# Designing a minibinder against a Pseudomonadota toxin

Target, a toxin from Pseudomonadota: MKGYVLSKAAVADLDDIWDYTFDNWGQEQADRYVNDIRKACEALGLGQRSGRPIDDIWPGLFKLAINSHFLFYRALEDGRAGIVRILHKRMNVEARLGDTPLH

Starting binder, 82 residues: SEEILELLEKELEKAGSDREAAEEALENIIQSLMSSPGMSKDERESVVDYFERARRSFRSTTDPAQRRVIVRRFLRLLRFFQ

A model of the two together, with the target as the first chain:
């Protein structure tokens, strides 16, 4: 049904994003921010949006900017978007991706 | 199955800070999601891992206001699995 699958690491990233946003701007902003991320994930799976390939860092991986974060994803064999990580734009992306299982 | 998940979400909101009721509602939602057709092993593991972390956080929190925050976070992220 949905056009995307979250990795365990991406779920943990969302949890952290909600907590950080809640602590700084409250419940309404946290809910809105996470819902915007969900909409972006769905749009990737529906082919309505496309990220930029980052094959020079990680073959087969794409990134899409959403607010202050990047969605890192890959195409799955069944056509869905596999969401690998959701990282703040100021984070050390290579270090974080290096520790992330793709399957 | 979306109607069932919506009812379970309402039960979780109604339970609010009541620890035992909230934990039961969390377990019911987990079981409903785990029964979803087409869910891969990796997806099931991600769901279980997240909800077990949410349950532990809920058990360790004694402040009713913080328990309501945990419930709200759970409900927001639940939409990612539907």
């Amino acid at each position: 049904m949905k056009g995307y699958v979250l990795s365990k690491a991406a779920v943990a990233d969302l949890d952290d994003i909600w907590d950080y946003t809640f602590d700084n701007w409250g419940q309404e902003q946290a809910d809105r921010y996470v819902n915007d991320i969900r909409k972006a994930c769905e749009a990737l799976g529906l082919g309505q949006r496309s990220g930029r390939p980052i094959d020079d860092i990680w073959p087969g991986l794409f990134k899409l900017a959403i607010n202050s974060h990047f969605l890192f994803y890959r195409a799955l064999e069944d056509g869905r978007a596999g969401i690998v990580r959701i990282l703040h734009k100021r984070m050390n992306v290579e270090a974080r991706l290096g520790d992330t299982p793709l399957h | 199955s979306e109607e069932i998940l919506e009812l379970l979400e309402k039960e979780l909101e109604k339970a609010g800070s009541d620890r035992e009721a909230a934990e039961e509602a969390l377990e019911n939602i987990i079981q409903s999601l785990m029964s979803s057709p087409g869910m891969s092993k990796d997806e099931r593991e991600s769901v279980v891992d997240y909800f077990e972390r949410a349950r532990r956080s809920f058990r360790s929190t004694t402040d009713p206001a913080q328990r309501r925050v945990i419930v709200r976070r759970f409900l927001r992220l639940l939409r990612f699995f539907q």

All structures and outcomes here are computed predictions about the binding interface, not measurements.

## The binder's helices 3 and 4

Briefly: what do the binder substitutions Asp42 to Tyr, Ser46 to Asp, Asp49 to Tyr and Arg53 to Tyr do to binding?

They are predicted to impair it severely. In the parent (the best design so far), these helix 3 positions include Ser46 and Asp49, against target Lys8, and Arg53, salt-bridged to target Asp15. Tyrosines add bulk and remove charge, but the design has no reliable pose to show which change matters.

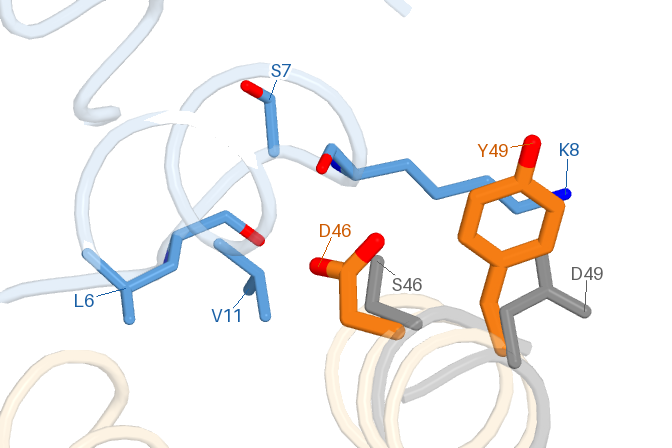
Ser46 to Asp and Asp49 to Tyr overlaid on the parent's pose near target Lys8, with old side chains gray, new ones orange and target residues blue. The close-ups each come from a single predicted structure, whose polar contacts are dashed; a bond that most other predictions lack is treated as absent in the text.

Would Glu43 to Ala, Leu77 to Ala, Phe80 to Leu and Phe81 to Val hurt the binder's grip?

Yes, predicted binding weakens greatly. The parent's Glu43, on helix 3, pairs with target Arg80. On helix 4, Leu77 meets target Leu14, Phe81 meets Val11, and Phe80 nestles among the target's Tyr4, Leu6, Leu14, Val34, Ile37 and Arg38. Every replacement is smaller, probably leaving this largely hydrophobic surface underfilled, and no dependable complex emerges.

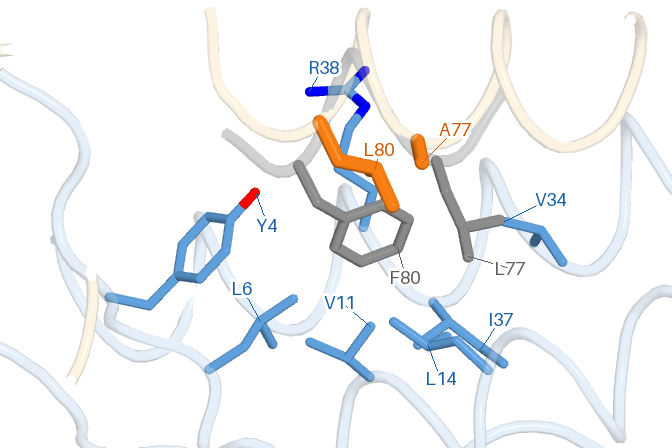
Phe80 to Leu and Leu77 to Ala overlaid on the parent's pose near target Leu6, Leu14 and Val34.

Is Arg73 to Leu a gain or a loss for binding, in your view?

Seemingly a large loss, by prediction. From helix 4, Arg73 lies against target Trp18 and forms salt bridges with target Asp15 and Asp19. Leucine leaves the pose uncertain, suggesting that this acidic patch needs a positive partner.

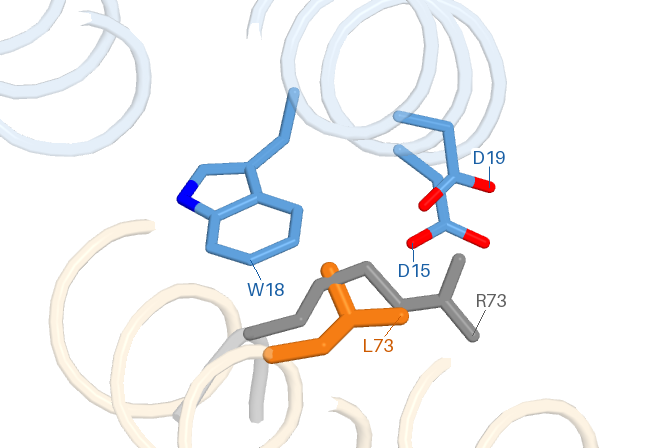
Arg73 to Leu overlaid on the parent's pose beside target Asp15, Trp18 and Asp19.

How should a design with Arg72 to Ser and Phe81 to Leu rank against the parent?

Far below it in predicted binding. On helix 4, Arg72 reaches target Trp18 and Gln27, while Phe81 covers target Val11. Shortening either could sacrifice packing, but the design cannot be placed with confidence.

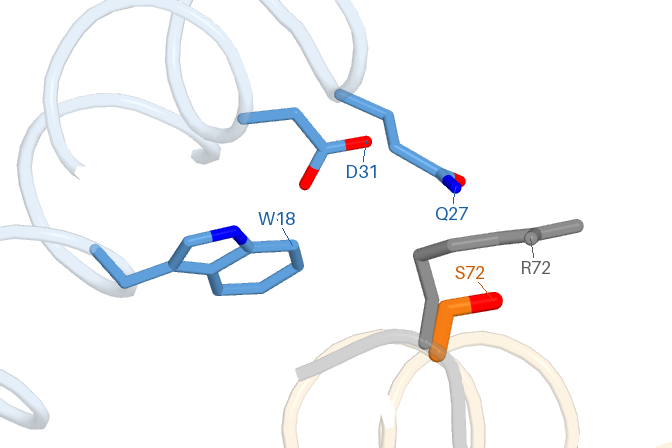
Arg72 to Ser near target Trp18, Gln27 and Asp31.

## Helix 4 and its surroundings

Briefly: Arg76 to Met and binding?

It is predicted to improve it greatly. Met76, on helix 4, gives up arginine's salt bridge with target Asp31 but still rests against that residue and target Trp18. The binder's Arg72 takes over the bridge, and its Ser46 gains a hydrogen bond to the backbone of target Leu6. Methionine plausibly suits the tryptophan ring while easing repulsion among neighbouring arginines. This design becomes the parent.

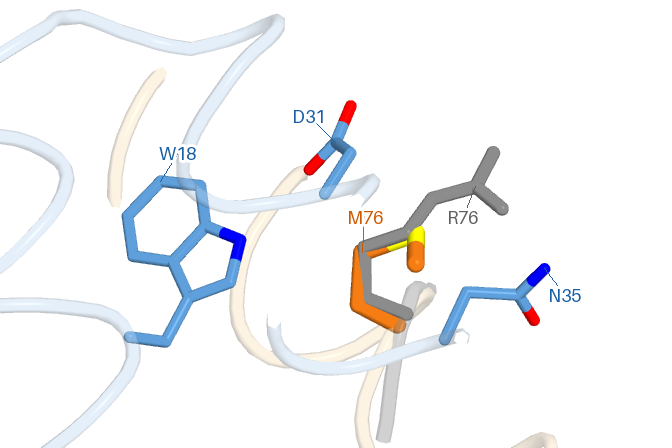
Arg76 to Met beside target Trp18, Asp31 and Asn35.

Would Phe80 to Val with Gln82 to Thr hurt the binder's grip?

Yes, the modelled grip weakens sharply. Val80 retains only target Leu6 from phenylalanine's pocket and loses the backbone hydrogen bond to target Tyr4. At the binder's tail, Thr82 merely grazes target Lys2, as glutamine does. The emptied pocket is the likelier cause.

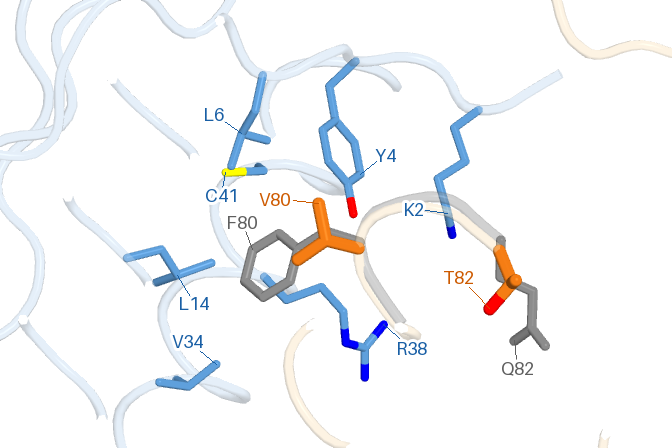
Phe80 to Val and Gln82 to Thr near target Lys2, Tyr4 and Leu6.

Would you call Val69 to Trp a gain or a loss?

A predicted loss. Val69, on helix 4, touches both Trp18 and Phe22 of the target, whereas tryptophan keeps only Phe22. Its broad ring may be too bulky to settle against both.

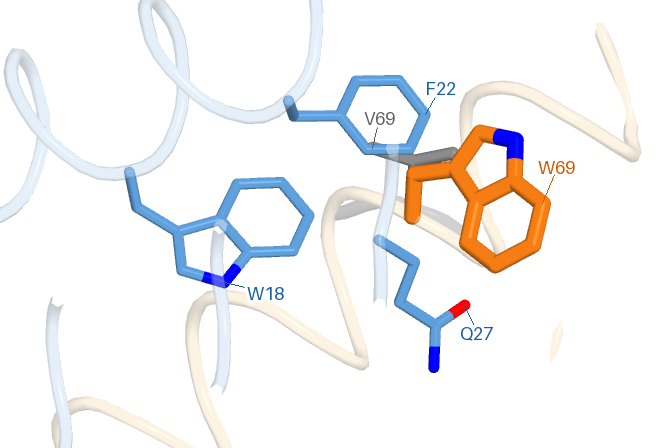
Val69 to Trp beside target Trp18 and Phe22.

Where should Gly38 to Asp, Glu45 to Met, Val69 to Ile and Phe81 to Glu rank together?

Far below the parent, as computed. Ile69 preserves valine's contacts, while Asp38 in a loop and Met45 on helix 3 make no lasting ones. Glu81 abandons the target's Leu6 and Val11, hydrophobic partners ill suited to a charge. Helix 3 also loses contacts with target Val5, Leu6 and Lys8, though binder Asp42 and Met76 gain others. Glu81 is a reasonable suspect but is not tested alone.

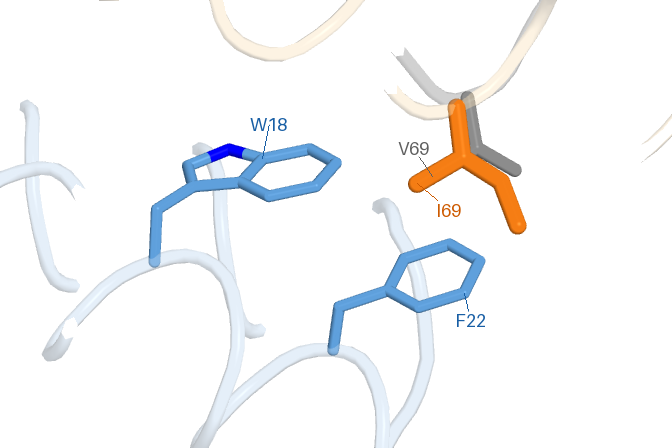
Val69 to Ile beside target Trp18 and Phe22.

Briefly: what of Val69 to Ile, Arg72 to Tyr, Arg79 to Phe and Phe81 to Glu?

They impair predicted binding heavily, leaving no trustworthy pose. All lie on helix 4, where Arg79 only skims the target. Tyr72 cannot reproduce the salt bridge with target Asp31, and Glu81 again replaces a hydrophobic ring with a charge; either could contribute.

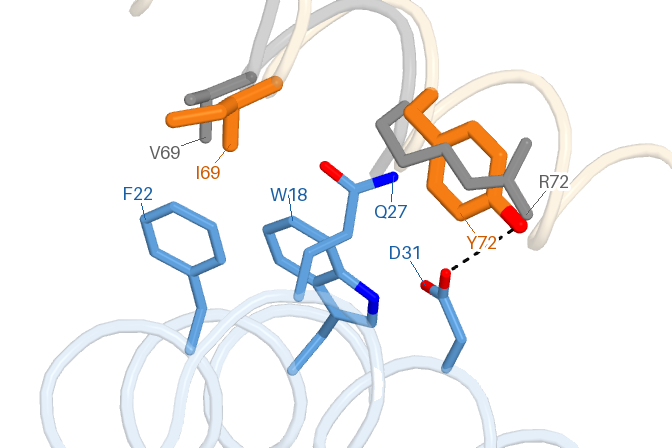
Arg72 to Tyr and Val69 to Ile near target Trp18, Phe22 and Asp31.

Would Ser40 to Leu, Glu45 to Ala, Asp49 to Arg and Phe80 to Pro hurt the grip?

Yes, a steep weakening is expected. The parent's Ser40, in a loop, and Glu45 are peripheral, but Asp49 faces target Lys8, which arginine could repel. Proline removes the pocket-filling ring and may distort helix 4. Without a credible pose, these remain inferences.

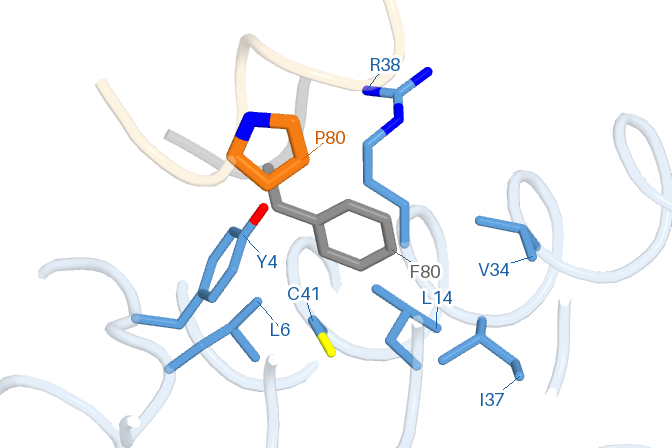
Phe80 to Pro among target Tyr4, Leu6, Leu14 and Val34.

## The rim of the interface

Is Asp42 to Ser a gain or a loss?

Seemingly neither; the prediction is a wash. This helix 3 position trades a glancing touch on target His103 for one on target Val5, so its charge probably matters little. The parent stays.

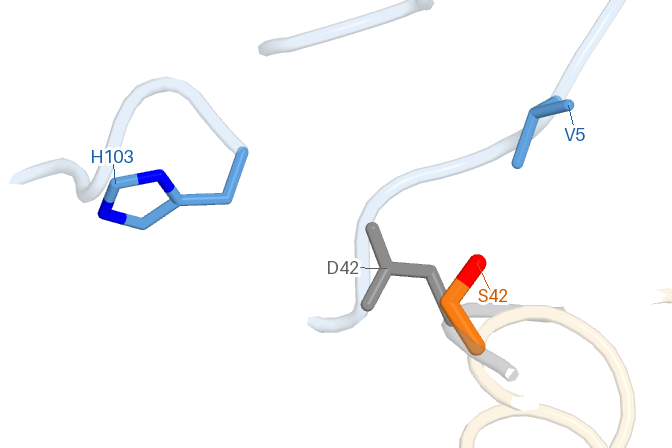
Asp42 to Ser near target Val5 and His103.

How should Met39 to Leu with Gln82 to Val rank?

Above the parent in predicted binding. Loop position 39 makes no sustained target contact with either residue. Val82 forms a backbone hydrogen bond with target Lys2, which glutamine only brushes, although binder Ser46 and Asp49 lose their links to target Leu6 and Lys8. A better-seated tail may explain the gain, but neither substitution is isolated. Both carry forward.

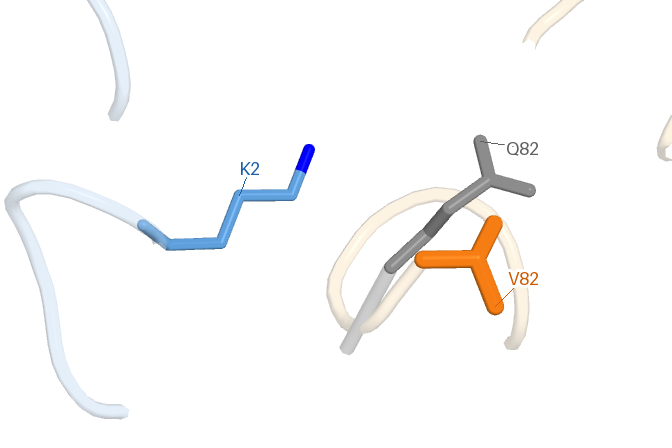
Gln82 to Val beside target Lys2.

Briefly: Glu43 to Gln and binding?

No appreciable effect is predicted. Gln43 stays against target Val5 and exchanges the salt bridge with target Arg80 for a hydrogen bond to the backbone of target Leu6. The trade appears even, and the parent is unchanged.

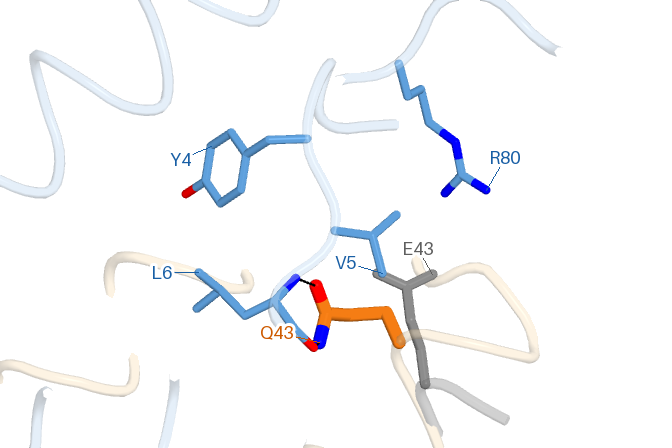
Glu43 to Gln near target Val5, Leu6 and Arg80.

## Helix 3, the Phe80 site and positions beyond

Would Phe80 to Ile hurt the grip?

Yes, predicted binding falls drastically, with no convincing pose. Hydrophobicity alone seems insufficient: branched isoleucine probably cannot span the target's pocket from Tyr4 to Ile37 as the flat ring does.

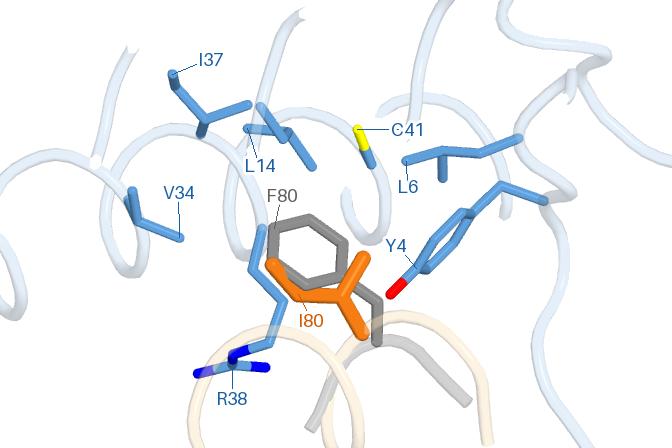
Phe80 to Ile among target Tyr4, Leu14, Val34 and Ile37.

Are Leu12 to Gly, Glu43 to Gln, Ser46 to Ile and Pro64 to Gln together a gain or a loss?

A predicted gain. Ile46 packs against target Ser7 and Lys8, where the parent's serine hardly reaches. Gln43 again bonds to the backbone of target Leu6, and binder Phe81 regains target Val11. Positions 12 and 64, on helices 1 and 4, stay off the interface. Since Gln43 alone is neutral, the added packing of Ile46 is a plausible but unproven explanation. All four enter the new parent.

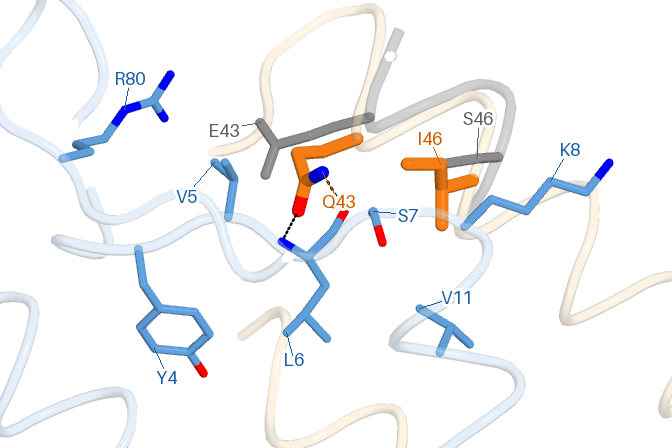
Glu43 to Gln and Ser46 to Ile along target Val5, Leu6, Ser7 and Lys8.

How should Arg53 to Ile rank?

Level with the parent, as modelled. Arg53 pairs with target Asp15 in the starting design, but here neither it nor isoleucine holds a target contact, so there seems little to lose. The parent keeps arginine.

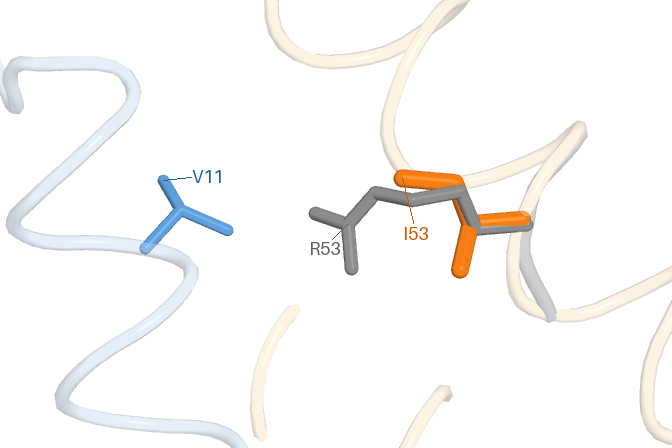
Arg53 to Ile near target Val11.

Briefly: Phe80 to Glu and binding?

It is predicted to impair it badly. Glu80 keeps the backbone bond to target Tyr4 and makes a salt bridge with target Arg38, but forfeits the hydrophobic packing. Binder Arg53 regains target Asp15, while Gln43 and Ile46 lose contacts. Charge pairing apparently cannot compensate for an unfilled pocket.

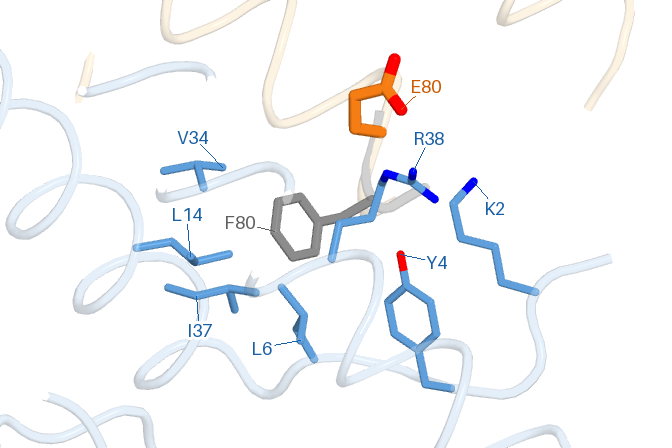
Phe80 to Glu near target Tyr4, Leu6 and Arg38.

Would Gln43 to Met, Tyr50 to Leu, Arg73 to Tyr and Phe80 to Tyr hurt the grip?

Yes, greatly, according to the prediction. The replacements cannot supply the hydrogen bonds from Gln43 to target Leu6 and from helix 3's Tyr50 to target Asp15, or the salt bridges of Arg73. The pose is unresolved, so tyrosine at position 80 cannot be judged separately.

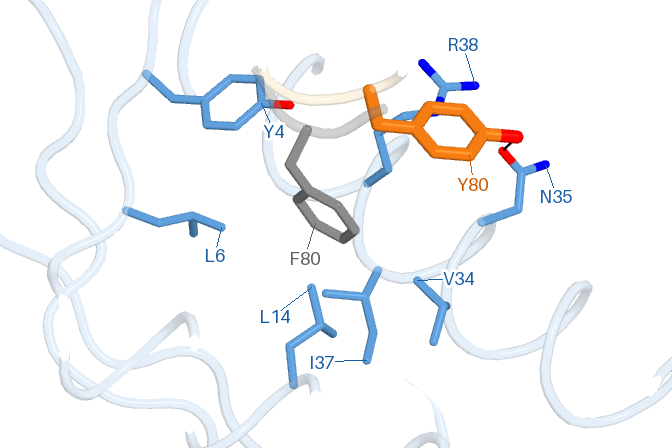
Phe80 to Tyr among target Tyr4, Leu14, Val34 and Arg38.

Finally, is Ser17 to Gly with Phe74 to Ala a gain or a loss?

Seemingly neither, in predicted binding. These positions, on helices 1 and 4, have no persistent target contact before or after. Binder Arg73 loses some packing on target Asp19 without evident cost, and the parent stays.

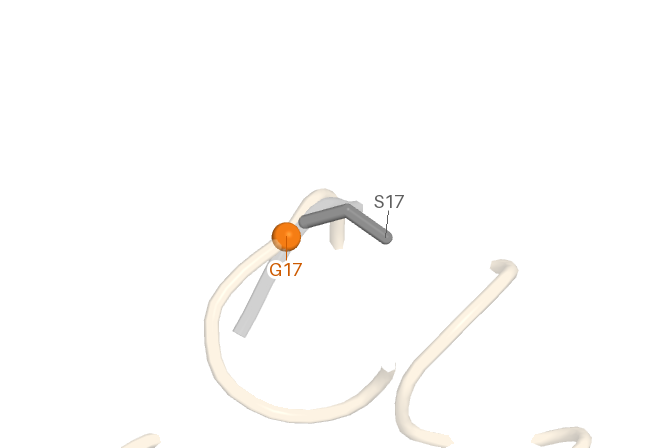
Ser17 to Gly, with no target residue close enough to draw.

## What the target wants

The best design carries Leu12 to Gly, Met39 to Leu, Glu43 to Gln, Ser46 to Ile, Pro64 to Gln, Arg76 to Met and Gln82 to Val. It has a confidently modelled interface and is predicted to bind far better than the start.

Its sequence: SEEILELLEKEGEKAGSDREAAEEALENIIQSLMSSPGLSKDQREIVVDYFERARRSFRSTTDQAQRRVIVRRFLMLLRFFV

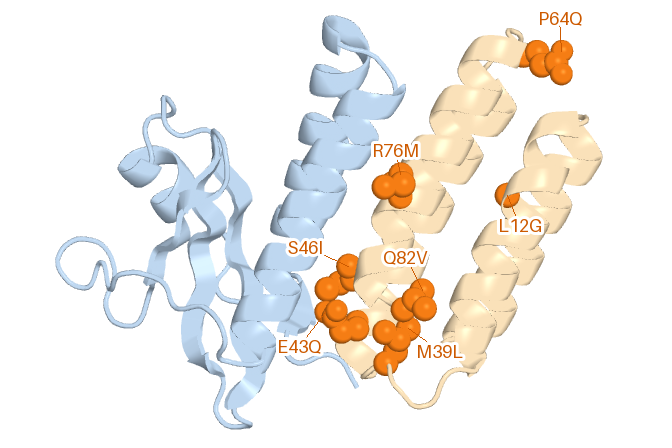
The final complex, target pale blue and binder pale orange, with side chains that differ from the start as orange spheres.

The predictions favor an interface anchored by the binder's helix 4. Phe80 fills the target's hydrophobic pocket, flanked by Leu77 and Phe81. Around target Trp18, they favor compact Val69 and uncharged Met76, with Arg73 pairing with target Asp15 and Asp19, and Arg72 with target Asp31.

On helix 3, the favored design has a polar residue at 43, hydrophobic Ile46 and acidic Asp49 against target Lys8, and Tyr50 bonded to target Asp15, though the individual contributions are less certain.

The predictions argue against a smaller or charged residue at binder position 80, a bulky ring at 69 and removing the positive charge at 73. Shrinking Phe81 or making it acidic also looks risky, though that is seen only alongside other substitutions.